The site on this bacterial S-adenosylmethionine decarboxylase proenzyme poses a problem of mixed chemistry. Greasy side chains from its strands and a helix lie among glutamates and polar groups, so a binder must cover hydrocarbon while accommodating groups that prefer water. The binder here is a nanobody, numbered sequentially along its chain.

Target: MNALGRQILVEFYHCNPRVLNDRDRIASAMGEAARLSGATVVEEVFHLFNPYGISGVVVIAESHLSIHTWPEYGYAAVDLFTCGEEILPEKAFEHLQKELGSESVSVMELKRGILEPKDKPLRHKPILPAEDTCGEAA

Starting nanobody: QVQLVESGGGLVQPGGSLRLSCAASRSNIDFHDVGWYRQAPGKERESVASHTNRGNINYADSVKGRFTISRDNAKNTVYLQMNSLKPEDTAVYYCTTYSLLRHERSWGQGTQVTVSS

Co-folded model of the target and the binder:
Amino acid sequence: MNALGRQILVEFYHCNPRVLNDRDRIASAMGEAARLSGATVVEEVFHLFNPYGISGVVVIAESHLSIHTWPEYGYAAVDLFTCGEEILPEKAFEHLQKELGSESVSVMELKRGILEPKDKPLRHKPILPAEDTCGEAA
Amino acid sequence: QVQLVESGGGLVQPGGSLRLSCAASRSNIDFHDVGWYRQAPGKERESVASHTNRGNINYADSVKGRFTISRDNAKNTVYLQMNSLKPEDTAVYYCTTYSLLRHERSWGQGTQVTVSS
């Protein structure tokens, strides 16, 4: 099946509630997770809700890493969308598990950008020097 | 790349018990499906027990009710409690993991279990 990328969804259970409500710690952990995976960070946006909870995204070259936290349940939902074979998702998620203090996780994966014809390269964006795109893999 | 080392095998009388351990390193097994296989002399390697990342547990019919797989993700370790052992359980037991993030299976070197009078 020819696809532009993969989306990995990780449920983090039994996290530290104080960390899940600390915007600066979440932003730092997410940025470091992206770097450890081999991604190039483009932009970061994190929002702390009233009375609690954080939503945020790290935009990386040709993809993203996003998080939503529920401190009241000790739960975080994280997803990584990537088409790069050089991206190492395990580095990102192992780091996040440690930083969040999560005692258990659940993993799902979806293929995204399933398109026809499958004999042509799929491209997400124009290829530019020193950047990877989701559309380059066959 | 997960590295797996089994321990706890040995010689035991029929009806006895053993607890196998599988220590993982280099990666957390939290993001893995884990399991135990065994291979008796002259036979093909067969699945004994599995424990998915999402918590589903399955056993071979020949060991149901006697064997219990468990995992301790904090210690990065997989266990197989084997009770009511029979001579037919004699085999080399292998720990295995499947990385859901890398789509890779890893195997240990195995530990011998011998059930004999």

Nothing here is tested at the bench: all structures and effects on binding are computed. Each candidate is built on, and compared with, the baseline, the best design so far.

## Valine at 31

Problem: The binder's Phe31, in CDR1, rests against the target's Val10, Phe93, Glu94, Gln97, Val105 and Val107. How does valine in its place affect the predicted thermodynamic favourability of binding?

Solution: It drops sharply, and no reliable bound arrangement emerges. Valine is probably too short to span this largely hydrophobic patch.

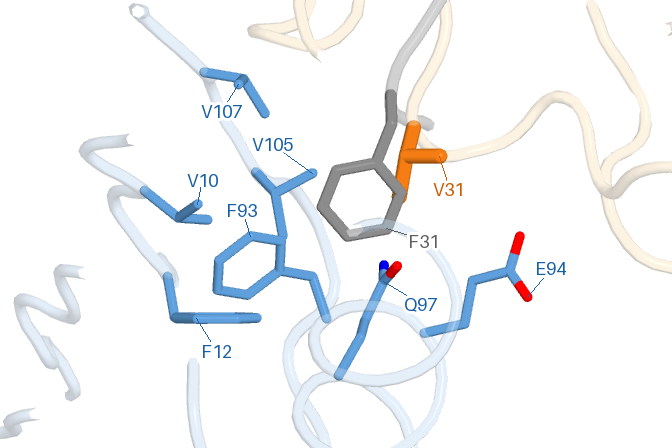
Valine replacing Phe31 near target Val10, Phe93 and Val105, with the old side chain gray, the new orange and target residues blue. The close-ups each come from a single predicted structure, whose polar contacts are dashed; a bond that most other predictions lack is treated as absent in the text.

## Tyrosine at 31

Problem: Is tyrosine in place of the binder's Phe31, on that same patch, expected to increase affinity?

Solution: No; a large decrease is expected, and the placement becomes uncertain. The ring remains, so the likely trouble is burying its added hydroxyl among greasy groups.

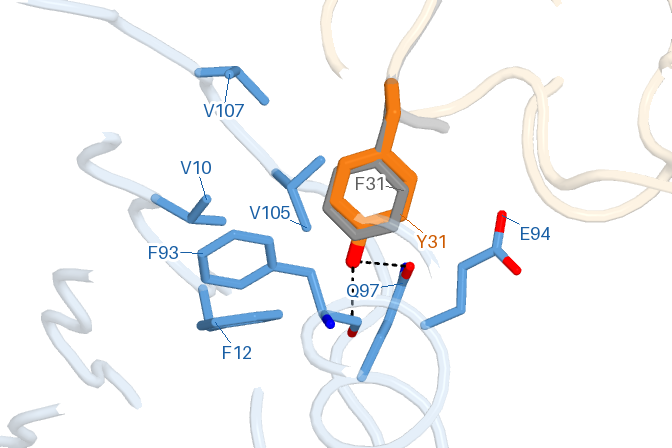
Tyrosine replacing Phe31 near target Phe12, Phe93 and Val107.

## Positions 27, 30 and 31

Problem: The binder's Ser27 grazes target Glu94, Asp30 hydrogen-bonds to target Gln97, and Phe31 covers the patch. What do asparagine, phenylalanine and lysine in their respective places do to binding?

Solution: They greatly weaken predicted binding, leaving no convincing complex. Lysine's charge plausibly suits the patch poorly, but the replacements cannot be judged separately.

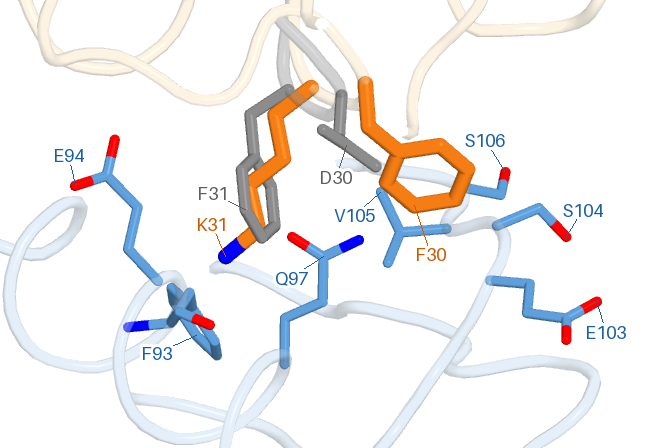
Lys31 and Phe30, overlaid on the baseline's pose, near target Phe93, Gln97 and Val105.

## Arginine at 53

Problem: The binder's Asn53, in CDR2, hydrogen-bonds to the backbone of target Val105 and Val107 and lies against Ser106 and Val107. What is your verdict on arginine there: help, hindrance or neither?

Solution: A major predicted hindrance, with no dependable docking. A long, charged side chain may not fit so near the strand.

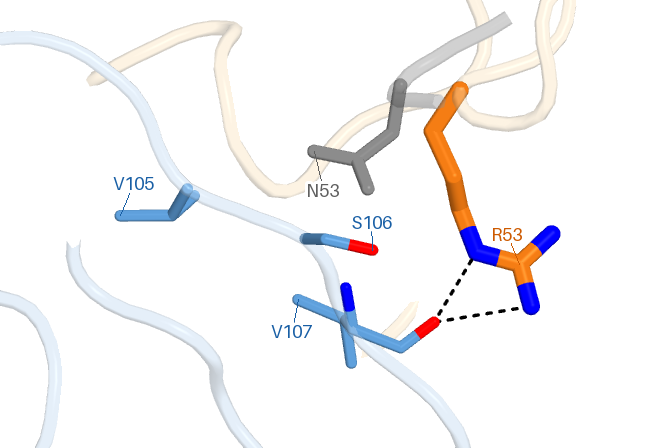
Arginine replacing Asn53 beside target Val105, Ser106 and Val107.

## Serine at 31

Problem: Is the effect on affinity of serine in place of the binder's patch-covering Phe31 positive, negative or null?

Solution: Strongly negative in the prediction, which settles on no trustworthy complex. Small, polar serine presumably leaves the patch uncovered.

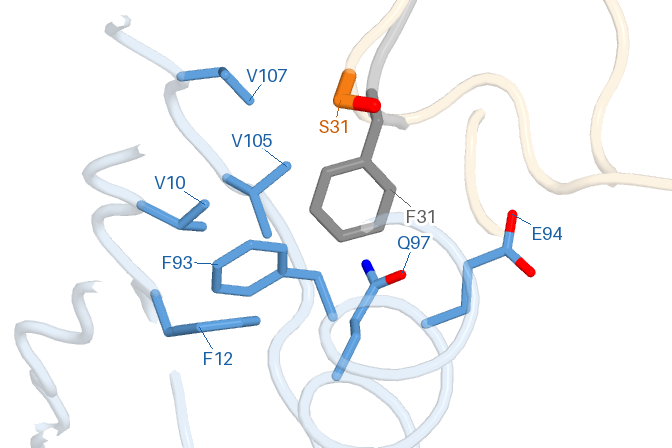
Ser31, overlaid on the baseline's pose, near target Val10, Phe93 and Val105.

## Phenylalanine at 100

Problem: The binder's Leu100, in CDR3, leans on target Val107. Can you help me understand how phenylalanine in its place affects recognition?

Solution: Predicted recognition suffers. The ring only brushes target Arg6, Val107 and Glu109, and the binder's Phe31 loses touch with target Val10. A flat ring seems to fit less snugly than branched leucine.

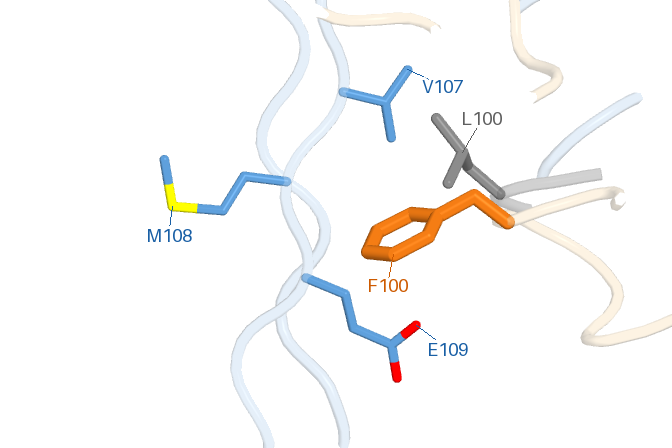
Phenylalanine replacing Leu100 near target Val107, Met108 and Glu109.

## Tryptophan at 31

Problem: How does tryptophan in place of the binder's Phe31, between the target's valines and helix, affect the predicted favourability of binding?

Solution: It goes up, and Trp31 enters the baseline. It keeps phenylalanine's contacts, reaches target Phe12 and hydrogen-bonds to Gln97, though the binder's Leu101 loses a backbone hydrogen bond to target Arg6. The broader ring probably fills the patch more completely.

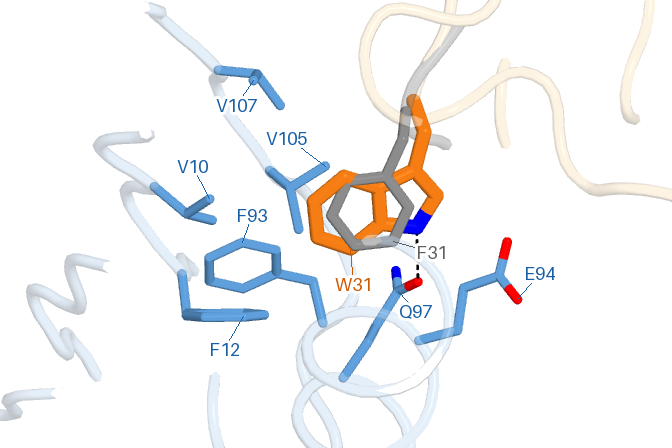
Tryptophan replacing Phe31 among target Val10, Phe12, Phe93 and Gln97.

## Aspartate at 28

Problem: The binder's Asn28 initially hydrogen-bonds to target Gln97, but has no stable contact in this baseline. Is aspartate in its place expected to increase affinity?

Solution: No; a large decrease is expected. Aspartate finds no stable partner either, so contacts do not explain the loss.

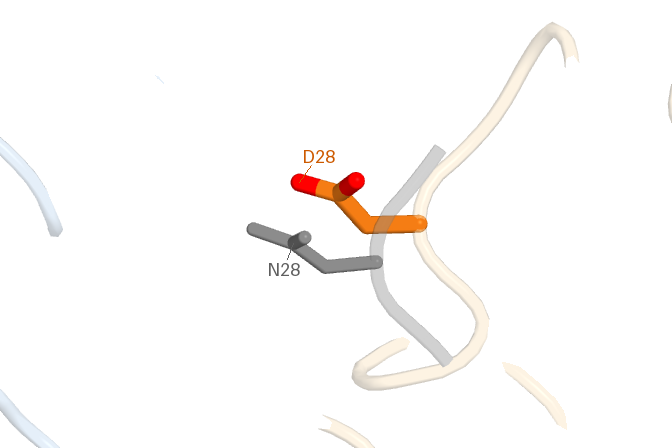
Aspartate replacing Asn28, with no target residue close enough to draw.

## Positions 53, 54 and 56

Problem: The binder's Asn53 hydrogen-bonds to the target strand's backbone, Arg54 bonds to target Ser106, and Asn56 has no lasting contact. What do alanine, glutamine and aspartate in their respective places do to binding?

Solution: They weaken predicted binding. Ala53 skims target Val105, Gln54 bonds to the backbone of Val107, and Asp56 stays unengaged. Added negative charge and lost positive charge may suit this glutamate-rich site poorly, but no single cause is isolated.

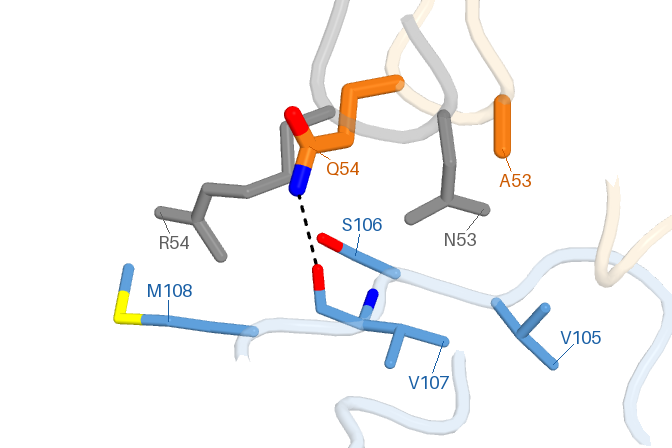
Ala53 and Gln54 replacing asparagine and arginine beside target Val105, Ser106 and Val107.

## Isoleucine at 30

Problem: The binder's Asp30 hydrogen-bonds to target Gln97. Is isoleucine in its place a help, a hindrance or neither?

Solution: Neither, really, by prediction, so Asp30 stays. Isoleucine meets target Gln97 and Val105, and the binder's Leu101 reaches Val107. However, the binder's Trp31 and Asn53 lose hydrogen bonds to target Gln97 and Val107, and its Arg102 nears the like-charged target Lys91. Gains and losses apparently cancel.

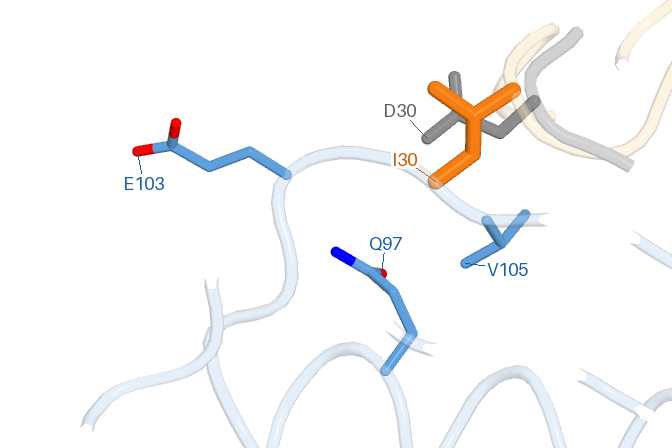
Isoleucine replacing Asp30 near target Gln97, Glu103 and Val105.

## Positions 30, 31 and 102

Problem: The binder's Asp30 bonds to target Gln97, Trp31 fills the patch, and Arg102 forms a salt bridge with target Glu90. Is the effect of asparagine, phenylalanine and lysine in their respective places positive, negative or null?

Solution: Essentially null for predicted affinity, and the baseline stands. Asn30 keeps its bond, Phe31 gives up Phe12 and the Gln97 bond, and Lys102 touches Glu90 without a salt bridge. Hydrogen bonds from binder Ser27 to target Glu94 and binder Leu101 to target Arg6 may compensate.

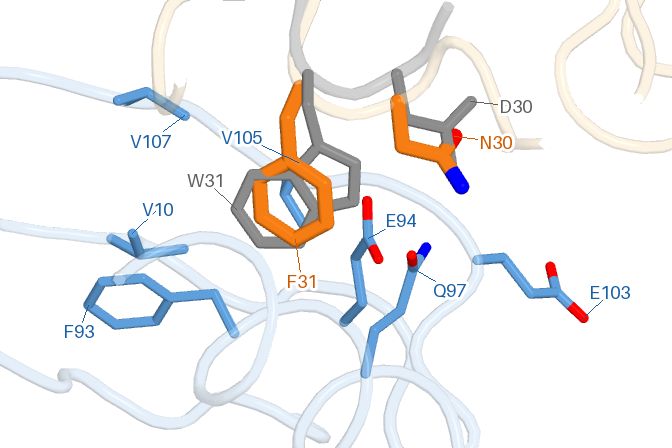
Phe31 and Asn30 replacing tryptophan and aspartate near target Phe93, Gln97 and Val105.

## Positions 27, 30 and 99

Problem: The binder's Ser27 and Ser99 lack consistent contacts, while Asp30 bonds to target Gln97. How is recognition affected by histidine in place of Ser27, isoleucine in place of Asp30 and aspartate in place of Ser99?

Solution: Predicted recognition improves, and all three join the baseline. Ile30 lies along target Glu103, Ser104 and Val105, His27 grazes Glu94, and Asp99 stays unengaged. The Trp31 bond to Gln97 and the Arg102 bridge to Glu90 disappear. Strand packing may contribute, but Ile30 alone is neutral, so credit belongs to the combination.

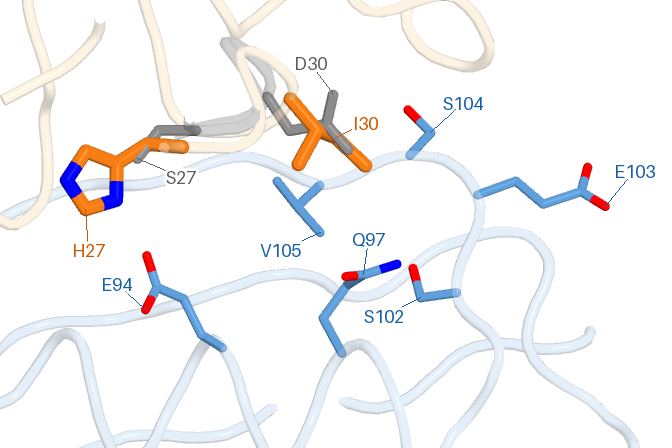
Ile30 and His27 replacing aspartate and serine near target Glu94, Glu103, Ser104 and Val105.

## Alanine at 53

Problem: The binder's Asn53 hydrogen-bonds to the backbone of target Val105 and Val107. How does alanine in its place affect the predicted favourability of binding?

Solution: It goes up, and Ala53 is kept. Alanine scarcely meets Val105, but the binder's framework Asn73 gains a hydrogen bond to the backbone of target Glu103. A smaller side chain may let the nanobody settle differently. The earlier loss involving Ala53 therefore probably reflects its companion replacements or that baseline.

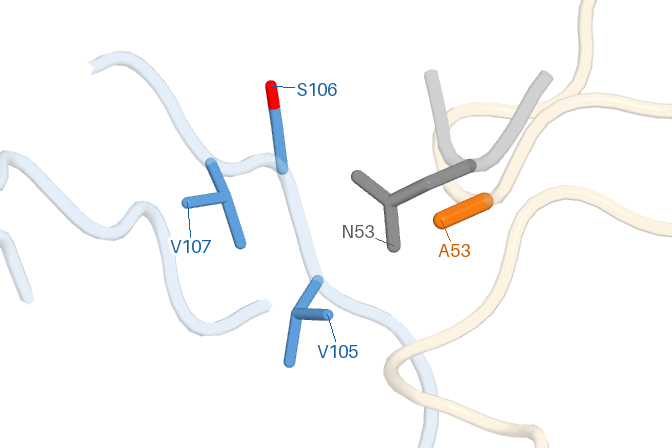
Alanine replacing Asn53 beside target Val105, Ser106 and Val107.

## Positions 31, 54 and 102

Problem: The binder's Trp31 fills the patch, Arg54 rests on target Ser106, and Arg102 touches target Glu90 while now pairing with Glu94. Are phenylalanine, glutamine and lysine in their respective places expected to increase affinity?

Solution: No; a decrease is expected. Gln54 still meets Ser106, but Phe31 misses Val10 and Val107, and Lys102 touches Glu90 with no salt bridge. Reduced coverage and lost charge pairing could both matter.

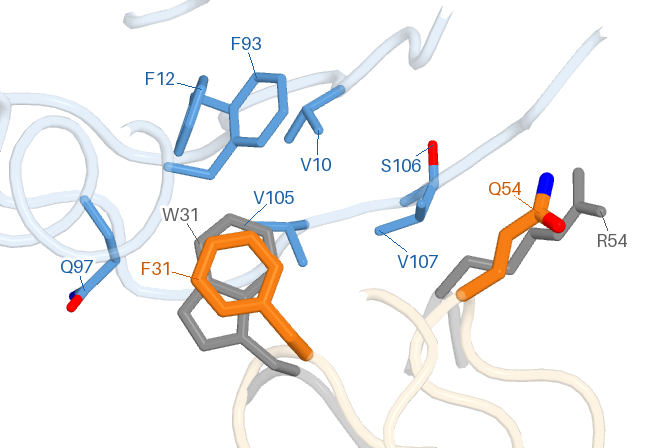
Phe31 and Gln54 replacing tryptophan and arginine near target Val10, Phe93, Ser106 and Val107.

## Positions 30, 54 and 101

Problem: The binder's Ile30 contacts target Gln97 and Glu103 through Val105, Arg54 meets target Ser106, and Leu101 lies on target Glu90 and Phe93. What do valine in place of Ile30 and glutamates in place of Arg54 and Leu101 do to binding?

Solution: They severely weaken predicted binding, and no credible complex forms. Glu101 would put negative charge beside Glu90 and greasy Phe93, a plausible but unisolated cause.

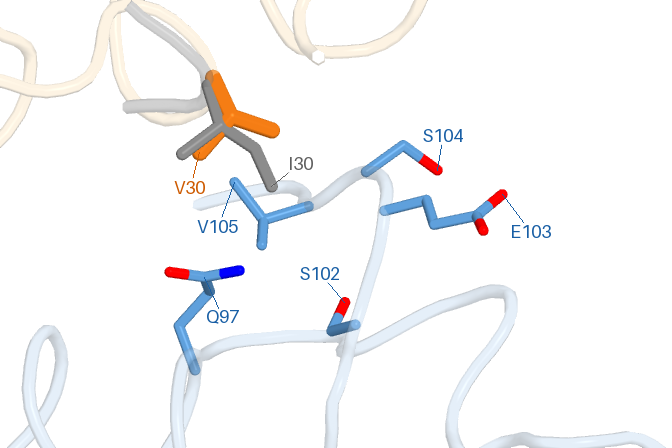
Valine replacing Ile30, overlaid on the baseline's pose, near target Gln97, Glu103 and Val105.

## The overall best design

The best design carries His27, Ile30, Trp31, Ala53 and Asp99. It is predicted to bind far better than the start, with a confidently modelled interface.

Final nanobody: QVQLVESGGGLVQPGGSLRLSCAASRHNIIWHDVGWYRQAPGKERESVASHTARGNINYADSVKGRFTISRDNAKNTVYLQMNSLKPEDTAVYYCTTYDLLRHERSWGQGTQVTVSS

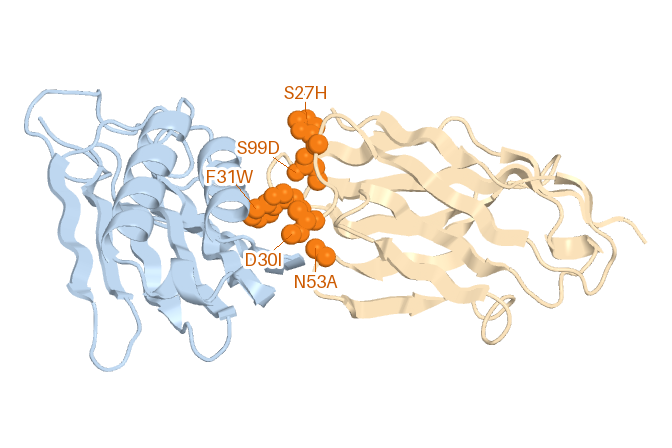
The final complex, with the target pale blue, the binder pale orange and side chains differing from the start as orange spheres.

## What this target wants

The predictions favor a large aromatic side chain at binder position 31, preferably tryptophan, over target Val10, Phe12, Phe93, Val105 and Val107. Beside it, they favor small alanine at 53, and isoleucine at 30 when accompanied by His27 and Asp99.

The rest of the modelled interface pairs binder Leu100 with target Val107, Leu101 with Glu90 and Phe93, Arg102 with Glu90 and Glu94, and Arg54 with Ser106. Binder His103 and Asn73 hydrogen-bond to target Glu109 and the Glu103 backbone, respectively. Of these positions, only 100 is varied alone.

The predictions argue against valine, serine or tyrosine at 31, arginine at 53, phenylalanine at 100 and aspartate at 28. Less certainly, since the evidence comes from combinations, they discourage lysine at 31 and acidic side chains at 54 or 101.